The starting design is an 84-residue helical minibinder that lays its first two helices against a largely helical, hydrophobic surface of GrpE from Alphaproteobacteria.

Target sequence: MAERLRKTFVSDQNDTPEVDPEDIKAAEKAAGIETVPEGAEDLPPETPPQEPIEAELVIELQAQLVEAKAERLRAVAEAENTRKRAEREIANIRKYASEPLARDFLQVGEFIRMALQSVSEEQAEADPMLKNLRVGVAMTEKTLLDAFERNHVSRIVAKPGEGYDHNLHEAISRVDAPEGIEPGQIVQMVGAGYRLHDRLIKPATVIVAQAAEAAEATAEDRAEDPAGDAEADTDA

Starting design: SPFIQNLLMAFRTALDAFRRSPPDSEDEYRRIVAALGGILPQLATLIPHADPEEREEVRRLYREVREAYREFRRELRRARRRSS

Co-folded model of the target and the binder:
Amino acid sequence: MAERLRKTFVSDQNDTPEVDPEDIKAAEKAAGIETVPEGAEDLPPETPPQEPIEAELVIELQAQLVEAKAERLRAVAEAENTRKRAEREIANIRKYASEPLARDFLQVGEFIRMALQSVSEEQAEADPMLKNLRVGVAMTEKTLLDAFERNHVSRIVAKPGEGYDHNLHEAISRVDAPEGIEPGQIVQMVGAGYRLHDRLIKPATVIVAQAAEAAEATAEDRAEDPAGDAEADTDA
Amino acid sequence: SPFIQNLLMAFRTALDAFRRSPPDSEDEYRRIVAALGGILPQLATLIPHADPEEREEVRRLYREVREAYREFRRELRRARRRSS
Repeated sequence: MAERLRKTFVSDQNDTPEVDPEDIKAAEKAAGIETVPEGAEDLPPETPPQEPIEAELVIELQAQLVEAKAERLRAVAEAENTRKRAEREIANIRKYASEPLARDFLQVGEFIRMALQSVSEEQAEADPMLKNLRVGVAMTEKTLLDAFERNHVSRIVAKPGEGYDHNLHEAISRVDAPEGIEPGQIVQMVGAGYRLHDRLIKPATVIVAQAAEAAEATAEDRAEDPAGDAEADTDA
Repeated sequence: SPFIQNLLMAFRTALDAFRRSPPDSEDEYRRIVAALGGILPQLATLIPHADPEEREEVRRLYREVREAYREFRRELRRARRRSS
């Protein structure tokens, strides 16, 4: 009896951290032990020495109860922290859940746009069936763009004269700055860009103006060629 | 024609995307079914007016769109049953 209690008591009690008196009281309450108000005041007449084993067992059980309560409190706190982290992660996943579908439909939008651009006003007026189909395709494009907006996908459109922004645009070519456009500004957009909320899915593809120094270098290379007169015609 | 070729590419790309990541909203299925139903008659009318080289491709597109229309109608009915 004492040897089993001592083994349990020594291994747990010697390594047991400091215990708050309020935690001891709470552990006693949780165990259904009412020790303070009634047991302490109702002493029997001269109690013989109780076996030390029973007193040590009560102390050990009370310590185990306090430790179990502390572990429960730590587990509850950890679970709450885990829940909060999971809620933030789920919210972030939901925010960008449409990205794969949006990427797939970017190319659909570009094909629809190119189809609409391939039919002139003159062609449409000459062929009533082509006119009707063009209207249906244009409504399909509008429906796609409305679906993008509902899913927080916005089109990035670059206009001539806007400054190049590497967060929104991708320069696929550089040309000499035309009239009214400064070096480093956009000359034209080749393809629209798209973003999902604040995340760039596809940059707008643009042609950017460059300084005339590159144009002078090109003219000098051509001037080494006997056909140099052609270079003067290109400066208009 | 560039118009027909770009439409062929648009529809094939869209159908492939929907099959990879099917919509799970009744609203989205309803919109898709309406769009496909609106286009089918126009494609059927276009077949006899397509150049001979393109006519078989337009017929293939018509059949693909019709098959997709039926598929998405089935999925719309399933989505309505889940929401009731």

Every residue named here with a number of 100 or above is the target's, and the rest are the binder's. On helix 1, Phe3 sits among Ala115, Val119, Leu130, Leu133 and Val137, with a backbone hydrogen bond to Ser118. The helix runs past Phe111, Val108 and Phe105 to a salt bridge between Arg20 and Asp104. Helix 2 meets Met129 and Leu133 and places Arg31 near the like charge of Arg150. All structures and outcomes here are computed predictions, with no binding measurements behind them.

The first candidate, Phe3Met, underperforms the start in silico by a wide margin. It trades the aromatic ring in that hydrophobic cluster for a slimmer, more flexible chain. Looser packing is a possible cause, but the variant cannot be placed reliably on the target, so its contacts are unknown.

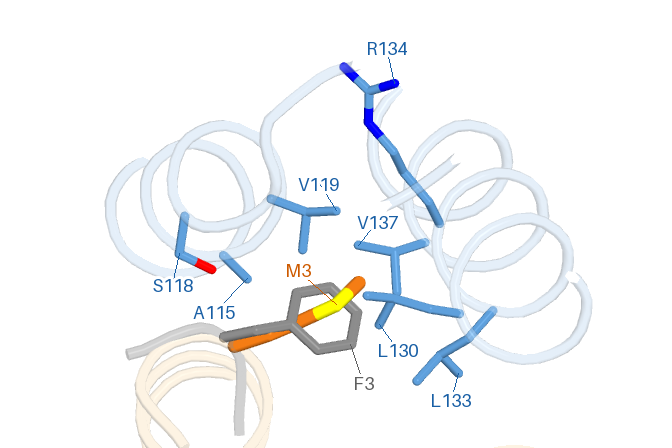
Phe3Met, with the old side chain gray, the new one orange and target residues, including Ala115, Val119 and Leu133, blue. Each close-up shows one of several predicted models, with close polar atoms joined by dashes; some don't hold up in repeat predictions, and the text doesn't count them.

Gln42Trp + Thr45Tyr also underperforms the start, though less severely. On helix 2, Gln42 rests against Leu133 and Thr45 against Met129. Two large aromatics might crowd this patch, but no dependable binding arrangement emerges to confirm it.

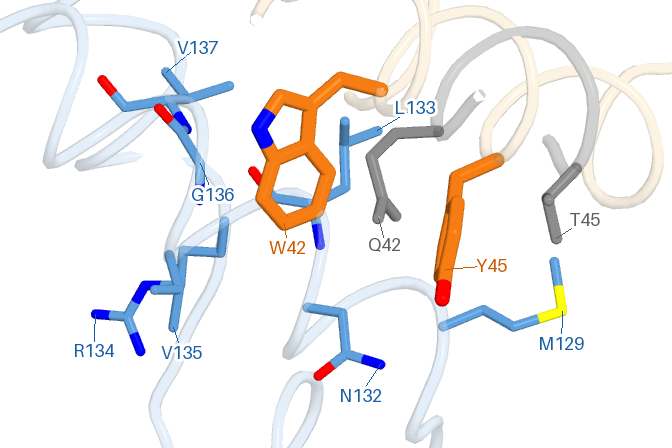
Gln42Trp + Thr45Tyr laid onto the earlier pose, near target Met129, Asn132 and Leu133.

With Gln42Trp alone, the design underperforms the start heavily. Its position on the target is again uncertain, and the indole may be too bulky for the space beside Leu133. Tryptophan is enough to do the damage, and Thr45Tyr appears to soften it in the paired variant.

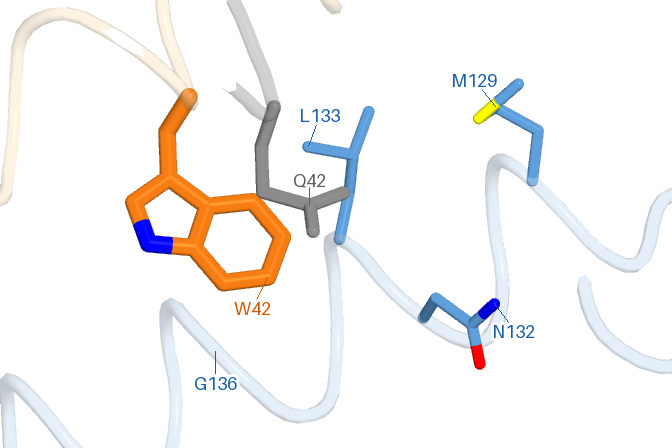
Gln42Trp beside target Met129, Asn132, Leu133 and Gly136.

Asn6Tyr + Phe18Leu outperforms the start in silico and becomes the running best. Asn6 touches Met114 and Ala115, while Tyr6 keeps both and extends to Phe111 and Ser118. Further along helix 1, Phe18 leans on Phe105, whereas Leu18 finds no consistent partner. The broader cover of the tyrosine ring is a plausible source of the gain, but neither substitution is tested alone. Both are carried forward.

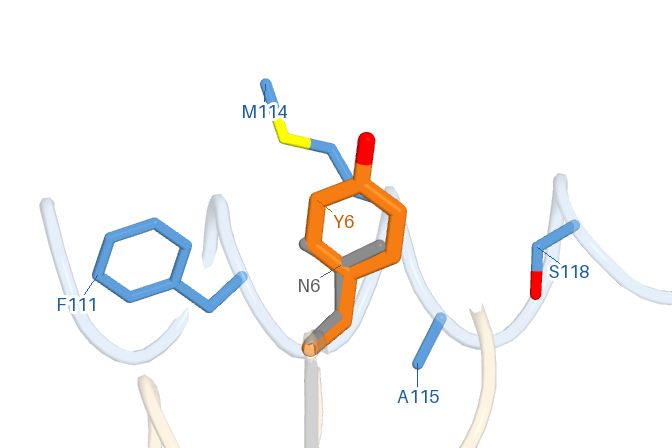
Asn6Tyr with target Phe111, Met114, Ala115 and Ser118.

Against this running best, Tyr6Lys + Leu7Glu underperforms badly. It removes the ring lying across Phe111 and Met114, along with the leucine that bridges Ala115 and Val137. The prediction settles on no clear placement, probably because charged groups are costly to bury against such nonpolar side chains.

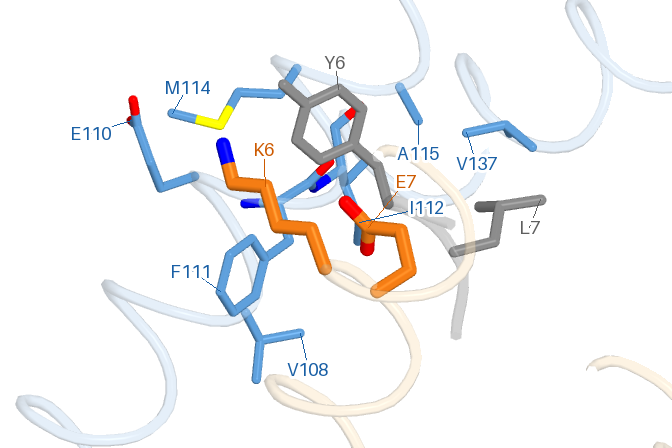
Tyr6Lys + Leu7Glu overlaid on the earlier pose, near target Phe111, Met114, Ala115 and Val137.

Phe3Met, now made alongside Tyr6 and Leu18, performs about level with the running best and is not kept. Methionine preserves the backbone hydrogen bond to Ser118 and the packing with Ala115, Val119, Leu133 and Val137, exchanging Leu130 for Arg134. The same substitution is very costly in the start, so the stronger background may depend less on the Phe3 ring.

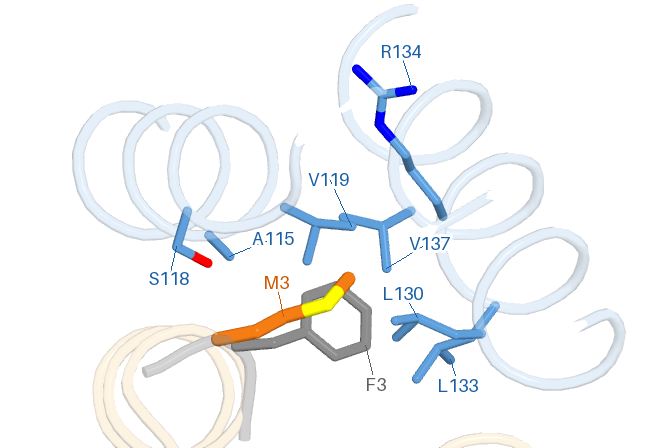
Phe3Met among target Ser118, Val119, Leu130, Leu133 and Arg134.

Ala10Lys underperforms the running best by a large margin. Ala10, on helix 1, only grazes Val108, Phe111 and Ile112, but light contact need not mean spare room. A long, charged side chain probably fits poorly against these hydrophobic residues, although the modelled complex is too uncertain to show where it goes.

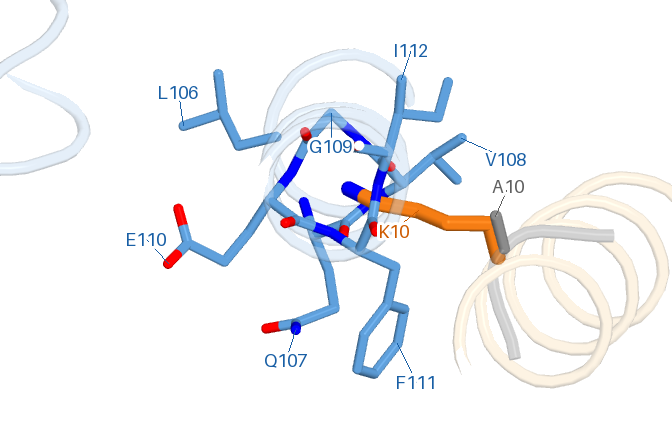
Ala10Lys superimposed on the earlier pose, facing target Val108, Phe111 and Ile112.

The next candidate, Met9Trp, underperforms sharply in silico. Met9 lies against Phe111, where a flexible chain can adapt to the ring. A rigid indole may be unable to do the same, though there is no trustworthy structure of the variant to check.

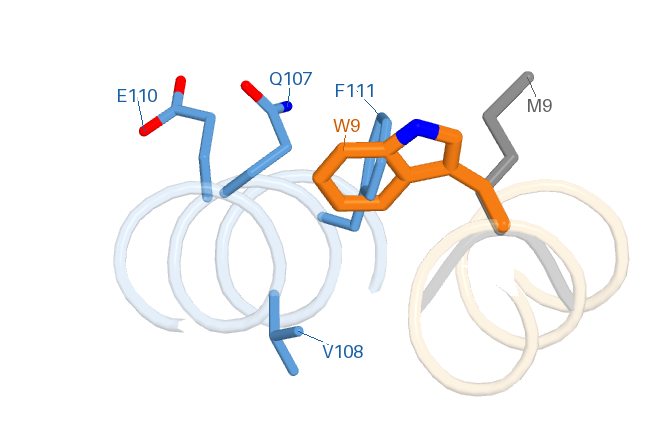
Met9Trp laid onto the earlier pose, beside target Gln107, Val108, Glu110 and Phe111.

Leu76Arg outperforms the running best in silico and is carried forward. The position is on helix 3, and neither side chain makes lasting contact with the target. Elsewhere, Leu18 and Tyr29 gain packing with Leu101 and Glu28 forms a salt bridge with Arg150, while Tyr6 loses Ser118 and His49 loses Met129. Arginine may alter how the binder's helices settle together, but no direct contact explains the improvement.

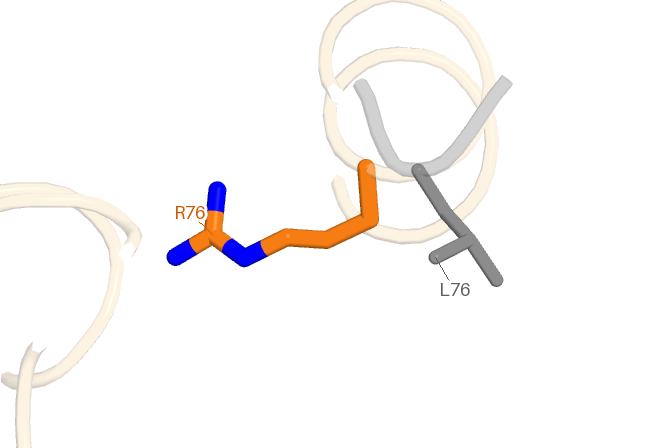
Leu76Arg, with the old binder laid onto the new pose and no target residue near enough to draw.

Adding Ala17His + Ile39Met gives a design that greatly underperforms the new running best. Ala17 nestles against Asp104 and Phe105, whereas histidine hydrogen-bonds to Asp104 and reaches Leu101 but leaves Phe105. On helix 2, Met39 gives up the contact that Ile39 has with Leu133. The binder shifts, gaining hydrogen bonds from Gln42 to Thr140 and His49 to Asp127 while parting Ala14 from Val108 and Leu18 from Leu101. The new polar contacts apparently fail to repay the lost packing, and either substitution could be responsible.

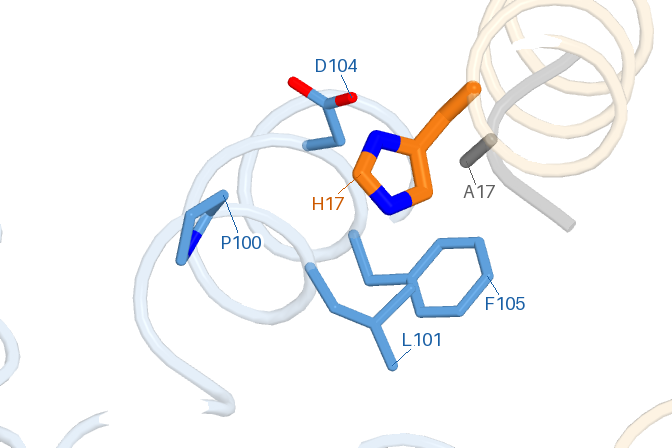
Ala17His with target Pro100, Leu101, Asp104 and Phe105.

Pro2Glu + Glu26Ala underperforms in silico. At the head of helix 1, Pro2 sits against Ser118, which glutamate merely brushes. In the loop before helix 2, Glu26 has no regular target partner, and alanine only skims Leu101. Packing also disappears between Ala10 and Phe111, Leu18 and Leu101, and Tyr29 and Leu144, suggesting a wider loosening that cannot be assigned to one substitution.

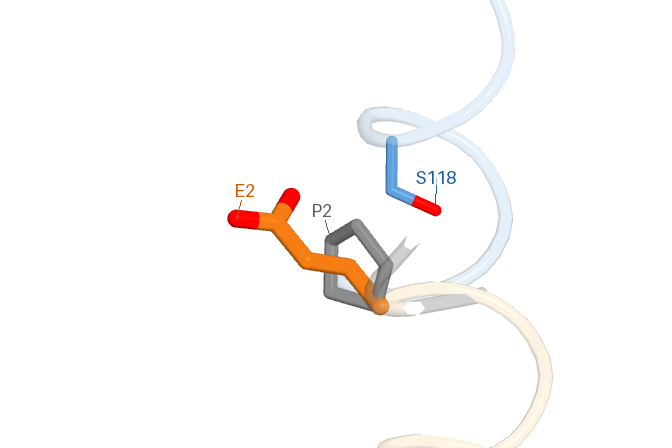
Pro2Glu next to target Ser118.

With Arg31Thr, the design underperforms the running best. In this background Arg31, on helix 2, makes only glancing contact with Thr143, while threonine hydrogen-bonds to Asn151. The binder moves and picks up some packing, including Thr13 with Phe111, but loses the Glu28 salt bridge to Arg150 and the contacts of Pro2 with Ser118 and Leu18 with Leu101. Those losses may outweigh any benefit of removing a positive charge that lay near Arg150 in the start.

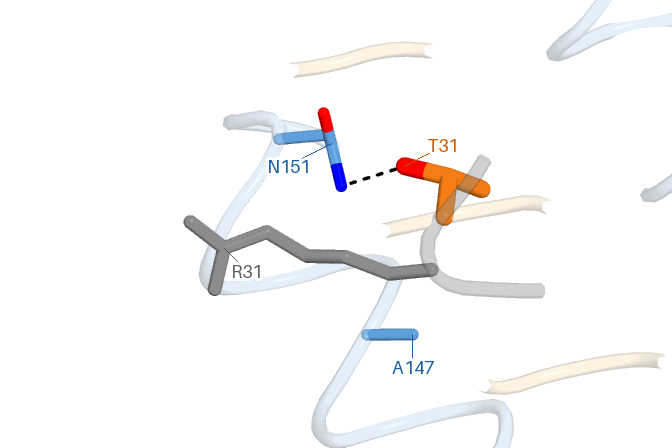
Arg31Thr near target Ala147 and Asn151, with the old binder laid onto the new pose.

Ala10Val underperforms severely in silico. In the running best, Ala10 lies against Phe111, and valine keeps that contact while adding Ile112. However, Tyr6 comes off Phe111, and Ile32 comes off Phe105 and Thr143. Taken with the lysine result, this suggests a tight spot where even modest hydrophobic bulk disturbs the surrounding fit.

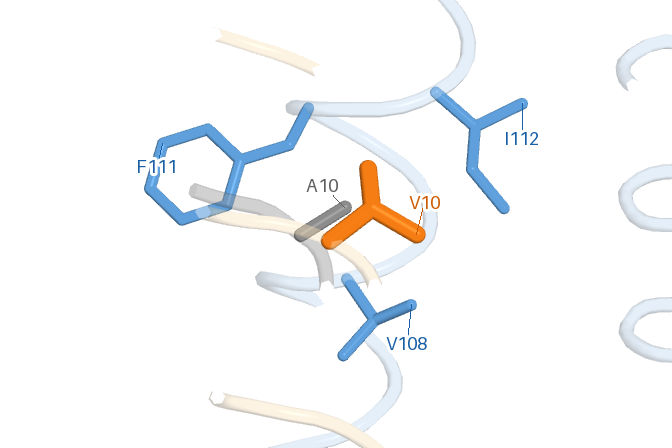
Ala10Val facing target Val108, Phe111 and Ile112.

Ala14Gly roughly matches the running best, and alanine stays. The Ala14 methyl group, midway along helix 1, meets Phe105 and Val108, which glycine scarcely reaches. Val33 gains contact with Phe105 and may make up the difference.

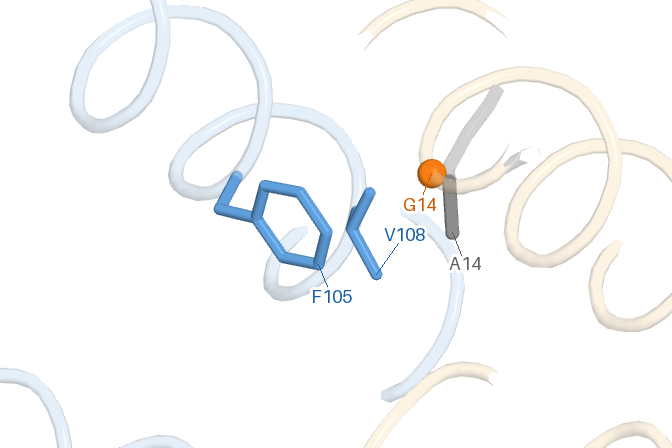
Ala14Gly beside target Phe105 and Val108.

Phe3Met + Gln42Leu underperforms the running best by a wide margin. Met3 again keeps most of the phenylalanine's contacts, swapping Leu130 for Arg134. Gln42 packs with Met129 and Leu133, but leucine only grazes Leu133, Val137 and Thr140. The binder shifts, restoring His49 to Met129 while separating Pro2 from Ser118, Glu28 from Arg150 and Tyr29 from Leu101. Gln42Leu is a reasonable suspect, but the effect of Phe3Met varies with background, so the cause remains open.

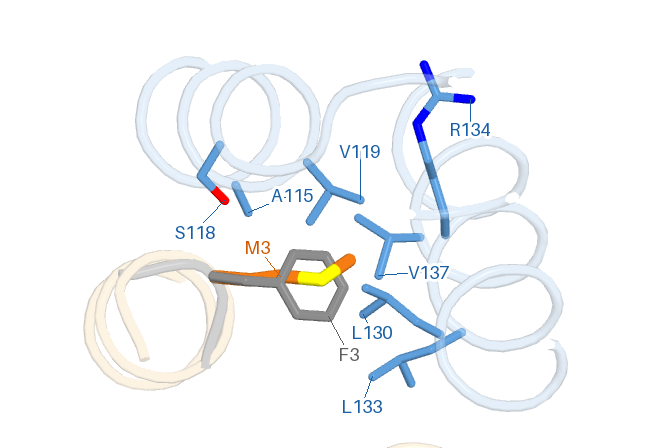
Phe3Met surrounded by target Ala115, Val119, Leu130, Leu133, Arg134 and Val137.

The best design overall is Asn6Tyr + Phe18Leu + Leu76Arg, which far outperforms the start in silico and has a confidently predicted interface.

Final sequence: SPFIQYLLMAFRTALDALRRSPPDSEDEYRRIVAALGGILPQLATLIPHADPEEREEVRRLYREVREAYREFRRERRRARRRSS

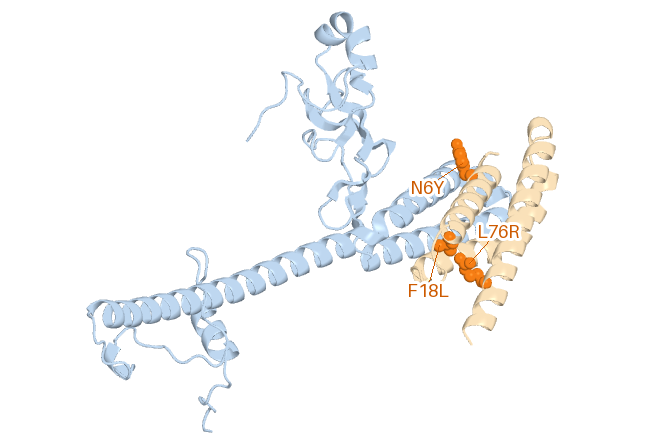
The whole final complex, with the target pale blue, the binder pale orange and the side chains from Asn6Tyr + Phe18Leu + Leu76Arg as orange spheres.

For this GrpE surface, the predictions favor a closely fitted, mostly nonpolar face on helix 1. Phe3 and Leu7 cover the patch around Ala115 and Val137, Tyr6 and a flexible Met9 meet Phe111, and Leu18 reaches Leu101 and Phe105. Small residues lie between them: alanine at 10, alanine or glycine at 14 and, on weaker evidence, alanine at 17. Helix 2 supplies Tyr29 and Ile32 against Phe105 and Leu144, and Ile39, Gln42 and Leu46 against Leu133. Salt bridges from Arg20 to Asp104 and Glu28 to Arg150 complement this packing, and arginine is preferred to leucine at 76, away from the interface.

The predictions disfavor tryptophan at 9 or 42, lysine or valine at 10, and charges placed together at 6 and 7, while methionine at 3 is at best neutral. Above all, they favor keeping both helices seated, since the variants that add hydrogen bonds while shifting the binder fare worse.